Q: The target is an AlpA family phage regulatory protein from Pseudomonadota, and the binder is an antibody Fv, a heavy-chain variable domain (HC) paired with a light-chain one (LC). Residues are numbered sequentially along each chain.
Target sequence: MPFHLPPPTNLDTLPNGCLIPVRDVARYTGIAIPTIWRWSASGRFPRAIRIGSRCTRWRIHEVRAWISDPTGWGTPHATEDSQ
Starting Fv, HC then LC: VH: EVKLHQSGAELVNPGASVKISCKAPGYTFTNGDMEWVKQRPGHGLEWIGEIFPGNGDTNYNEKFKDKATFTADTSSNTAYMQLSSLTSDDSAVYYCAKFYEGYWGQGTTVTVSS VL: DIELTQSPSSMYASLGERVTITCKASQDIDDILNWFQQKPGKSPKTLIYHADFLDDGVPSRFSGSGSGQDYSLIISSLEFEDMGIYYCLQDLSVPLTFGGGTKLELK
Where does the Fv sit, and how far can its behavior be trusted?

A: The modeled site is mostly helical: Val22, Arg23, Ala26, Ile33, Pro34, Thr35, Trp37, Arg38, Ala41 and Ser42. Arg50 comes from a strand, and Leu5, Ala32, Ser53 and Arg54 from loops. So the target offers greasy patches set among several positively charged arginines. The structures and the binding effects alike are computed, and no experiment has tested them. Below, HC and LC mark binder residues; the others belong to the target.

Q: Take LC Tyr49, a framework residue beside CDR2. What does LC Tyr49→Ile do?

A: The mutation is predicted to be beneficial, and the variant becomes the incumbent. Tyr49 lies against target Pro34, and Ile49 does the same. The contact is kept while an aromatic ring with a polar hydroxyl gives way to a smaller, purely greasy side chain. That may suit proline better, though the contacts alone don't show why binding should improve.

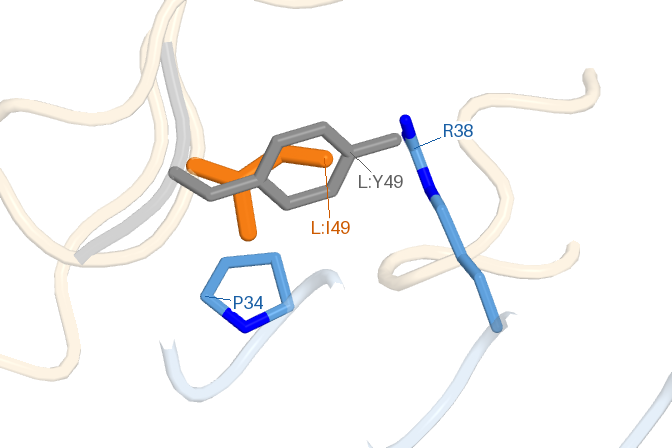
LC Tyr49→Ile near target Pro34 and Arg38, with the old side chain gray, the new one orange and the target's residues blue; the old binder is laid onto the new pose. Only one of the repeated predictions is pictured each time, with dashes for its possible hydrogen bonds; the text goes by what most predictions agree on, which may be fewer bonds.

Q: Next is LC-CDR2, with LC Leu54→Phe. How does that variant fare?

A: Computed binding goes up, so Phe54 is carried forward beside Ile49. Leu54 has no lasting contact with the target, whereas Phe54 just reaches Ala32 and Pro34. Elsewhere, LC Asp31 gains a salt bridge with target Arg23. A larger aromatic side chain probably covers a little more greasy surface, but the direct contact is slight, and the new salt bridge may contribute too.

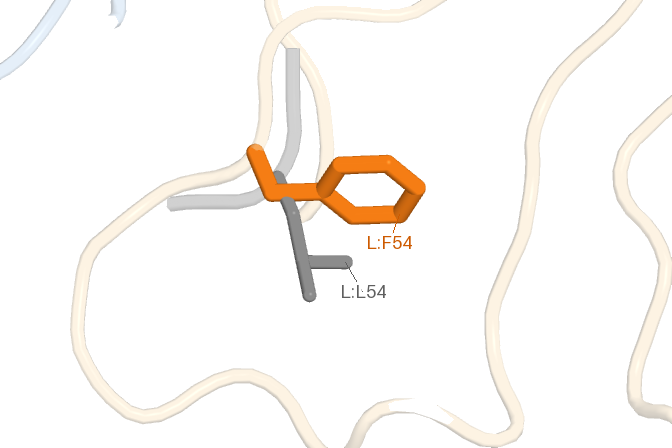
LC Leu54→Phe, with the old binder laid onto the new pose; no target residue is close enough to be drawn.

Q: Now HC-CDR1. What happens with HC Asn31→Trp?

A: This one is predicted to be strongly harmful, and the incumbent stays. Asn31's side chain hydrogen-bonds to the backbone of target Trp37 and also rests on Ala41. Trp31 keeps the Ala41 contact and adds Arg47, but the hydrogen bond is gone. LC Phe53 also picks up a contact with Arg23, which evidently doesn't compensate. The likely problem is swapping a small polar side chain for a very bulky one.

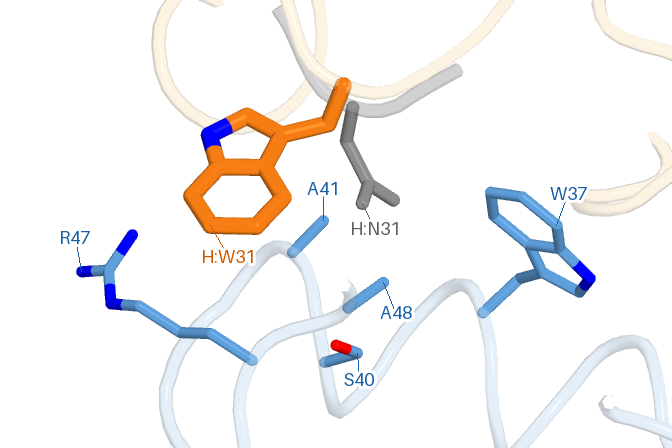
HC Asn31→Trp near target Trp37, Ser40, Ala41, Arg47 and Ala48.

Q: In HC-CDR2, HC Glu50→Asp keeps the charge but shortens the side chain. Does length matter?

A: It seems to: the predicted effect is positive, and Asp50 joins the incumbent. Glu50 both touches target Arg54 and forms a salt bridge with it; Asp50 keeps the salt bridge alone. Around it, HC Asp33 gains a salt bridge with Arg54 and LC Asp55 settles against Pro34, while LC Asp31 loses its salt bridge with Arg23 and LC Asp91 its backbone hydrogen bond to Arg54. The shorter acid may leave Arg54 freer to pair with Asp33 as well, but with so many contacts moving, that is tentative.

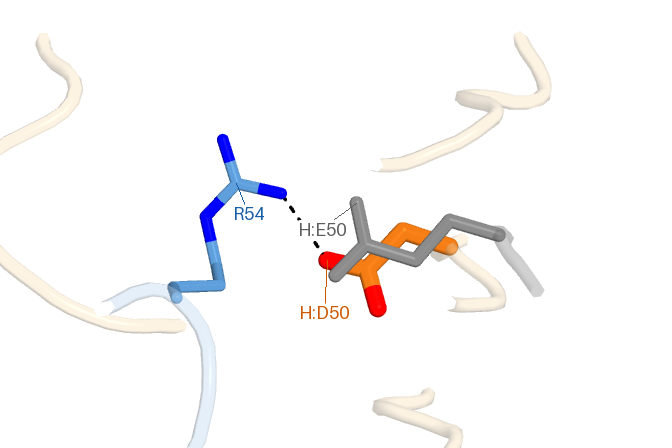
HC Glu50→Asp near target Arg54.

Q: LC Leu96 is in CDR3. What about LC Leu96→Tyr?

A: Computed binding goes down sharply, and the incumbent is unchanged. Leu96 lies against target Arg54. The model doesn't place Tyr96 reliably, so there is no new contact to interpret. A larger, more polar side chain may simply not fit where leucine does.

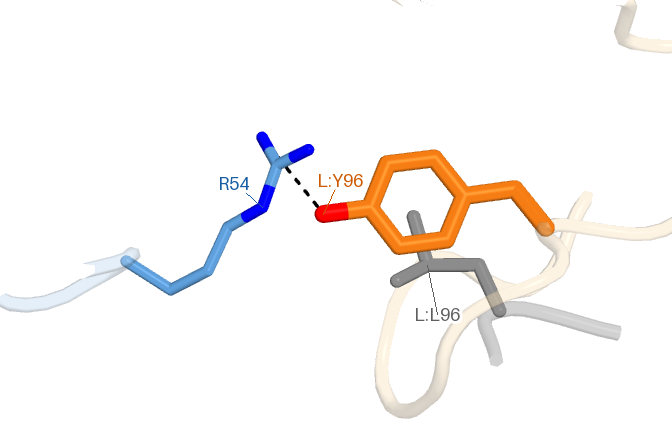
LC Leu96→Tyr near target Arg54.

Q: Back to LC-CDR2: LC Asp52→Leu trades a negative charge for a greasy side chain. What is the outcome?

A: The mutation is predicted to be neutral, so the incumbent keeps Asp52. Neither Asp52 nor Leu52 holds a steady contact with the target. With nothing lost or gained at the interface, a flat result is what one would expect, even for so large a change in chemistry.

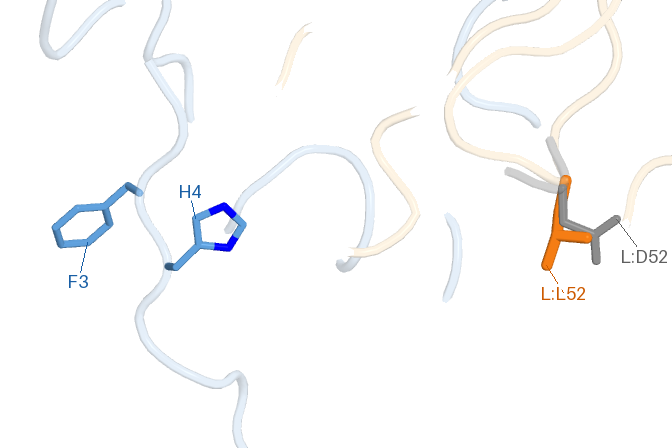
LC Asp52→Leu near target Phe3 and His4.

Q: HC Tyr100 sits in CDR3. HC Tyr100→Phe removes only the hydroxyl. Is it missed?

A: Apparently so: the variant is predicted to be harmful, and Tyr100 stays. Both side chains stack against target Trp37, so the greasy contact survives. The hydroxyl is the only thing removed, which suggests that this polar group helps, although no hydrogen bond to the target is seen for it in the incumbent.

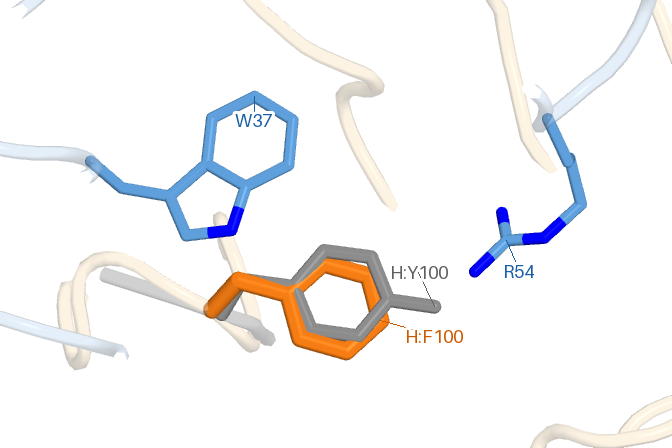
HC Tyr100→Phe near target Trp37 and Arg54.

Q: And in LC-CDR1, LC Asp31→Leu?

A: The predicted effect is negligible, and the incumbent stands. Asp31 only grazes target Leu5 and Arg23, its earlier salt bridge having gone when HC Asp50 came in. Leu31 makes a firmer contact with Arg23, but without a charge to pair with it. Perhaps the added greasy contact and the lost negative charge roughly cancel.

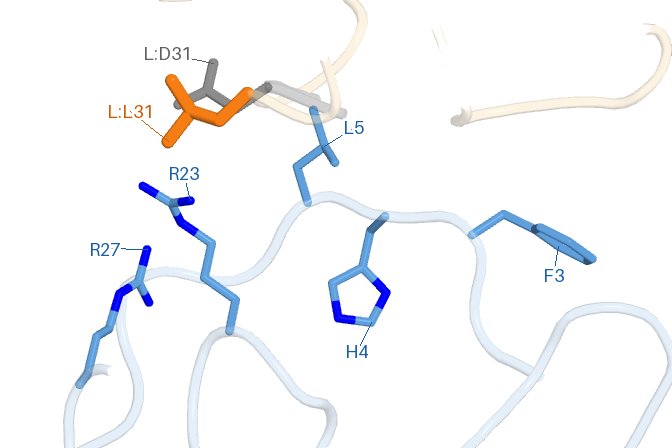
LC Asp31→Leu near target Phe3, His4, Leu5, Arg23 and Arg27.

Q: HC position 31 again, this time as HC Asn31→Glu. Does an acid fare differently from tryptophan?

A: It does: this variant is predicted to be harmless but no improvement, so Asn31 remains. In the present incumbent, Asn31 touches target Ala41. Glu31 keeps that contact and adds a salt bridge with Arg47. The extra charge pair brings no predicted gain, perhaps because Arg47 lies toward the edge of the site. The position tolerates a modest polar or charged side chain far better than a bulky aromatic one.

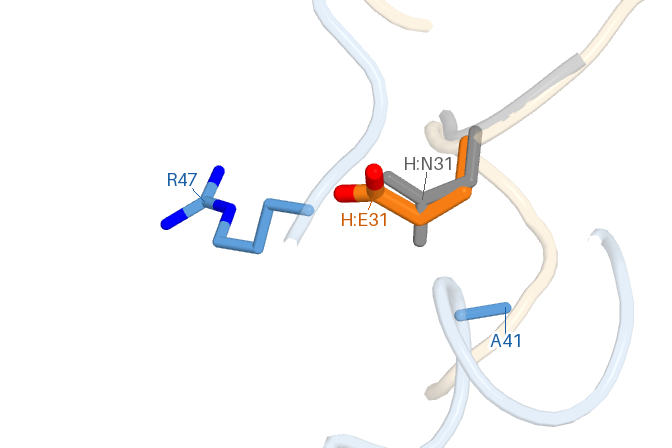
HC Asn31→Glu near target Ala41 and Arg47.

Q: HC Phe52 is in CDR2. What does HC Phe52→Asn do?

A: It is predicted to be highly deleterious, and the incumbent holds. Phe52 lies flat against target Arg50, a contact in which a greasy ring covers the long arginine side chain. Asn52 has no dependable placement in the model. Losing that large greasy surface is the likeliest cause.

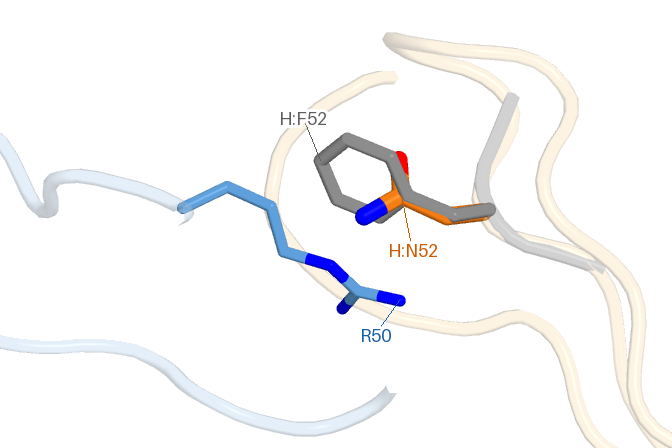
HC Phe52→Asn near target Arg50, with the variant laid onto the earlier design's pose.

Q: Return to HC-CDR3 with HC Tyr100→Trp, a bigger aromatic. Does more surface help?

A: No; computed binding drops by a large margin, and Tyr100 is retained. Tyr100 contacts target Trp37, while Trp100 contacts Trp37, Val22 and Ile33. More contacts, then, but a much poorer prediction. Together with the phenylalanine result, this suggests that the position wants tyrosine's size and its hydroxyl, not just any aromatic ring.

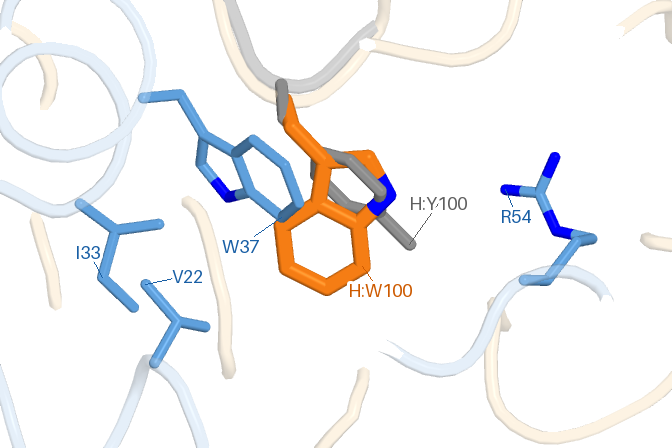
HC Tyr100→Trp near target Val22, Ile33, Trp37 and Arg54.

Q: Its neighbor is HC Glu101. HC Glu101→Gln keeps the shape but removes the charge. What follows?

A: The predicted effect is strongly negative, so Glu101 stays. Both residues touch target Trp37 and Arg38, and both hydrogen-bond to Arg38 through their own backbone. HC Tyr100 even gains a hydrogen bond to Arg54. What disappears is the negative charge, which probably matters next to Arg38 even though no salt bridge is seen there.

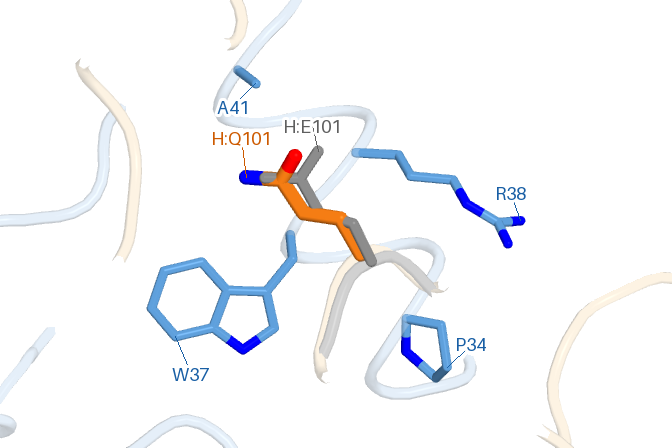
HC Glu101→Gln near target Pro34, Trp37, Arg38 and Ala41.

Q: Toward the end of HC-CDR2, what does HC Asn59→Ser change?

A: Computed binding goes down, and the incumbent keeps Asn59. Asn59 hydrogen-bonds to target Ser53; Ser59 merely brushes that residue. Serine is polar too, but smaller, so it may be too short to keep the hydrogen bond.

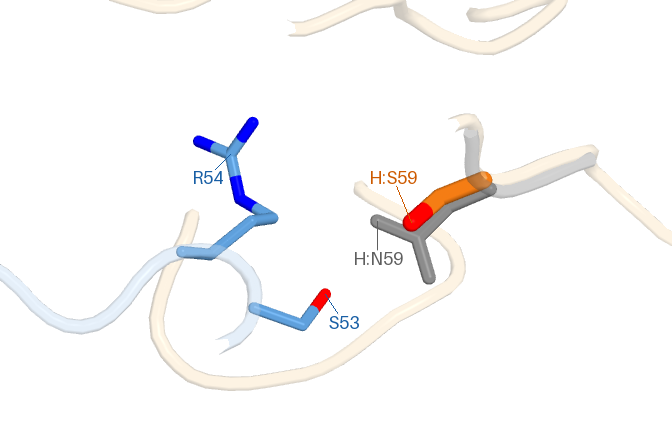
HC Asn59→Ser near target Ser53 and Arg54.

Q: HC Phe52 faces an arginine. Would HC Phe52→Asp, with its opposite charge, do well there?

A: It is predicted to be severely harmful, despite forming the expected salt bridge with target Arg50. The incumbent stays with Phe52 and its broad contact on the same arginine. HC Asp33 already pairs with Arg50, so a second acid may add little to offset the lost greasy surface.

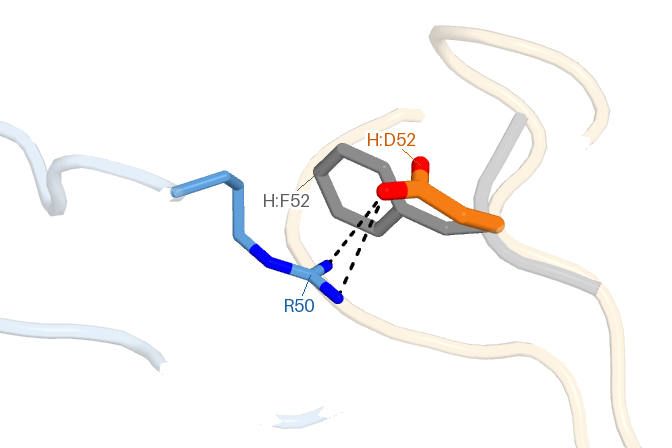
HC Phe52→Asp near target Arg50.

Q: Then consider that acid itself: HC Asp33→Trp, in CDR1?

A: This variant is predicted to be far worse than the incumbent, which is kept. Asp33 forms salt bridges with both target Arg50 and Arg54. Trp33 has no negative charge to offer either arginine, and the model gives it no trustworthy position. Loss of charge and excess bulk could both be at fault, and this variant can't separate them.

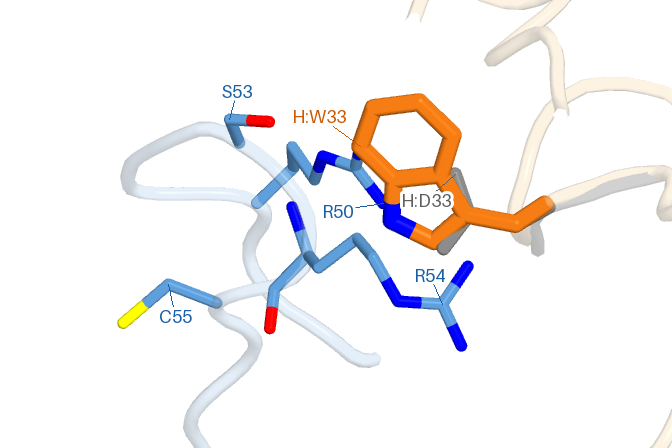
HC Asp33→Trp near target Arg50, Ser53, Arg54 and Cys55, with the variant laid onto the earlier design's pose.

Q: One more at HC position 52: HC Phe52→Val, greasy but smaller?

A: The mutation is predicted to be harmful, though less so than asparagine or aspartate, and Phe52 remains. Val52 still rests on target Arg50. Being greasy appears to help, but valine is smaller and not aromatic, so it probably covers less of the arginine.

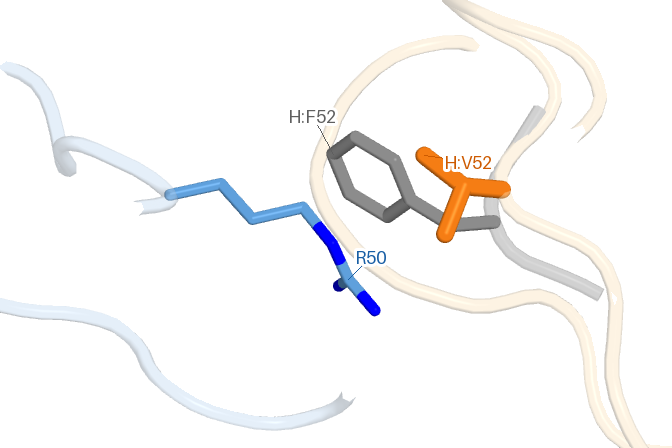
HC Phe52→Val near target Arg50.

Q: And LC Asp56→Trp, in LC-CDR2?

A: The predicted effect is close to nil, so the incumbent is unchanged. Asp56 forms a salt bridge with target Arg38, while Trp56 only skims it. Losing a salt bridge without a penalty suggests that this one is dispensable, possibly because neighboring LC Asp55 pairs with Arg38 too.

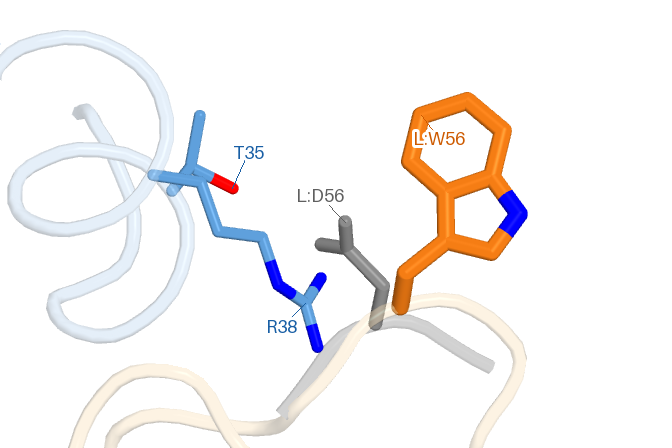
LC Asp56→Trp near target Thr35 and Arg38.

Q: Which design is the best overall, then?

A: The incumbent carrying LC Tyr49→Ile + LC Leu54→Phe + HC Glu50→Asp. It is predicted to bind far better than the starting Fv, and its modeled interface is held with moderate confidence.
Final Fv, HC then LC: VH: EVKLHQSGAELVNPGASVKISCKAPGYTFTNGDMEWVKQRPGHGLEWIGDIFPGNGDTNYNEKFKDKATFTADTSSNTAYMQLSSLTSDDSAVYYCAKFYEGYWGQGTTVTVSS VL: DIELTQSPSSMYASLGERVTITCKASQDIDDILNWFQQKPGKSPKTLIIHADFFDDGVPSRFSGSGSGQDYSLIISSLEFEDMGIYYCLQDLSVPLTFGGGTKLELK

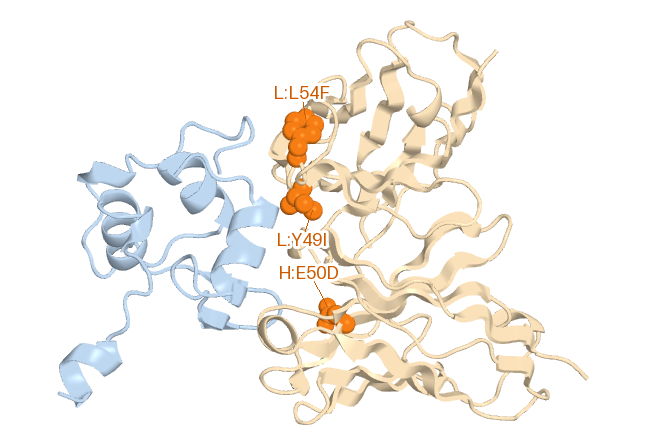
The whole final complex, with the target pale blue, the binder pale orange, and the side chains that differ from the start shown as orange spheres.

Q: What does this target want from a binder?

A: The predictions favor acids facing the arginines, at chosen places. HC Asp33 and HC Asp50 address Arg54, with Asp33 also reaching Arg50, and aspartate is favored over glutamate at HC position 50. HC Glu101 should keep its charge beside Arg38. But charge isn't a cure-all: a new salt bridge to Arg47 gains nothing, one to Arg50 can't replace HC Phe52, and LC Asp56 can lose its own at no predicted cost.

The greasy contacts need the right size. HC position 52 favors a large aromatic over Arg50, with valine a weaker substitute. HC position 100 favors tyrosine against Trp37, over both phenylalanine and tryptophan. On the light chain, isoleucine at 49 and phenylalanine at 54 are favored near Pro34, and leucine at 96 is preferred to tyrosine, the only alternative tried. HC Asn59 is worth keeping for its hydrogen bond to Ser53.

What to avoid is tryptophan at HC 31, 33 or 100, and small or polar replacements at HC 52. LC positions 31, 52 and 56 look permissive, judging from one mutation at each, and HC 31 accepts glutamate. All of this remains a set of predictions, to be weighed as such until binding is measured.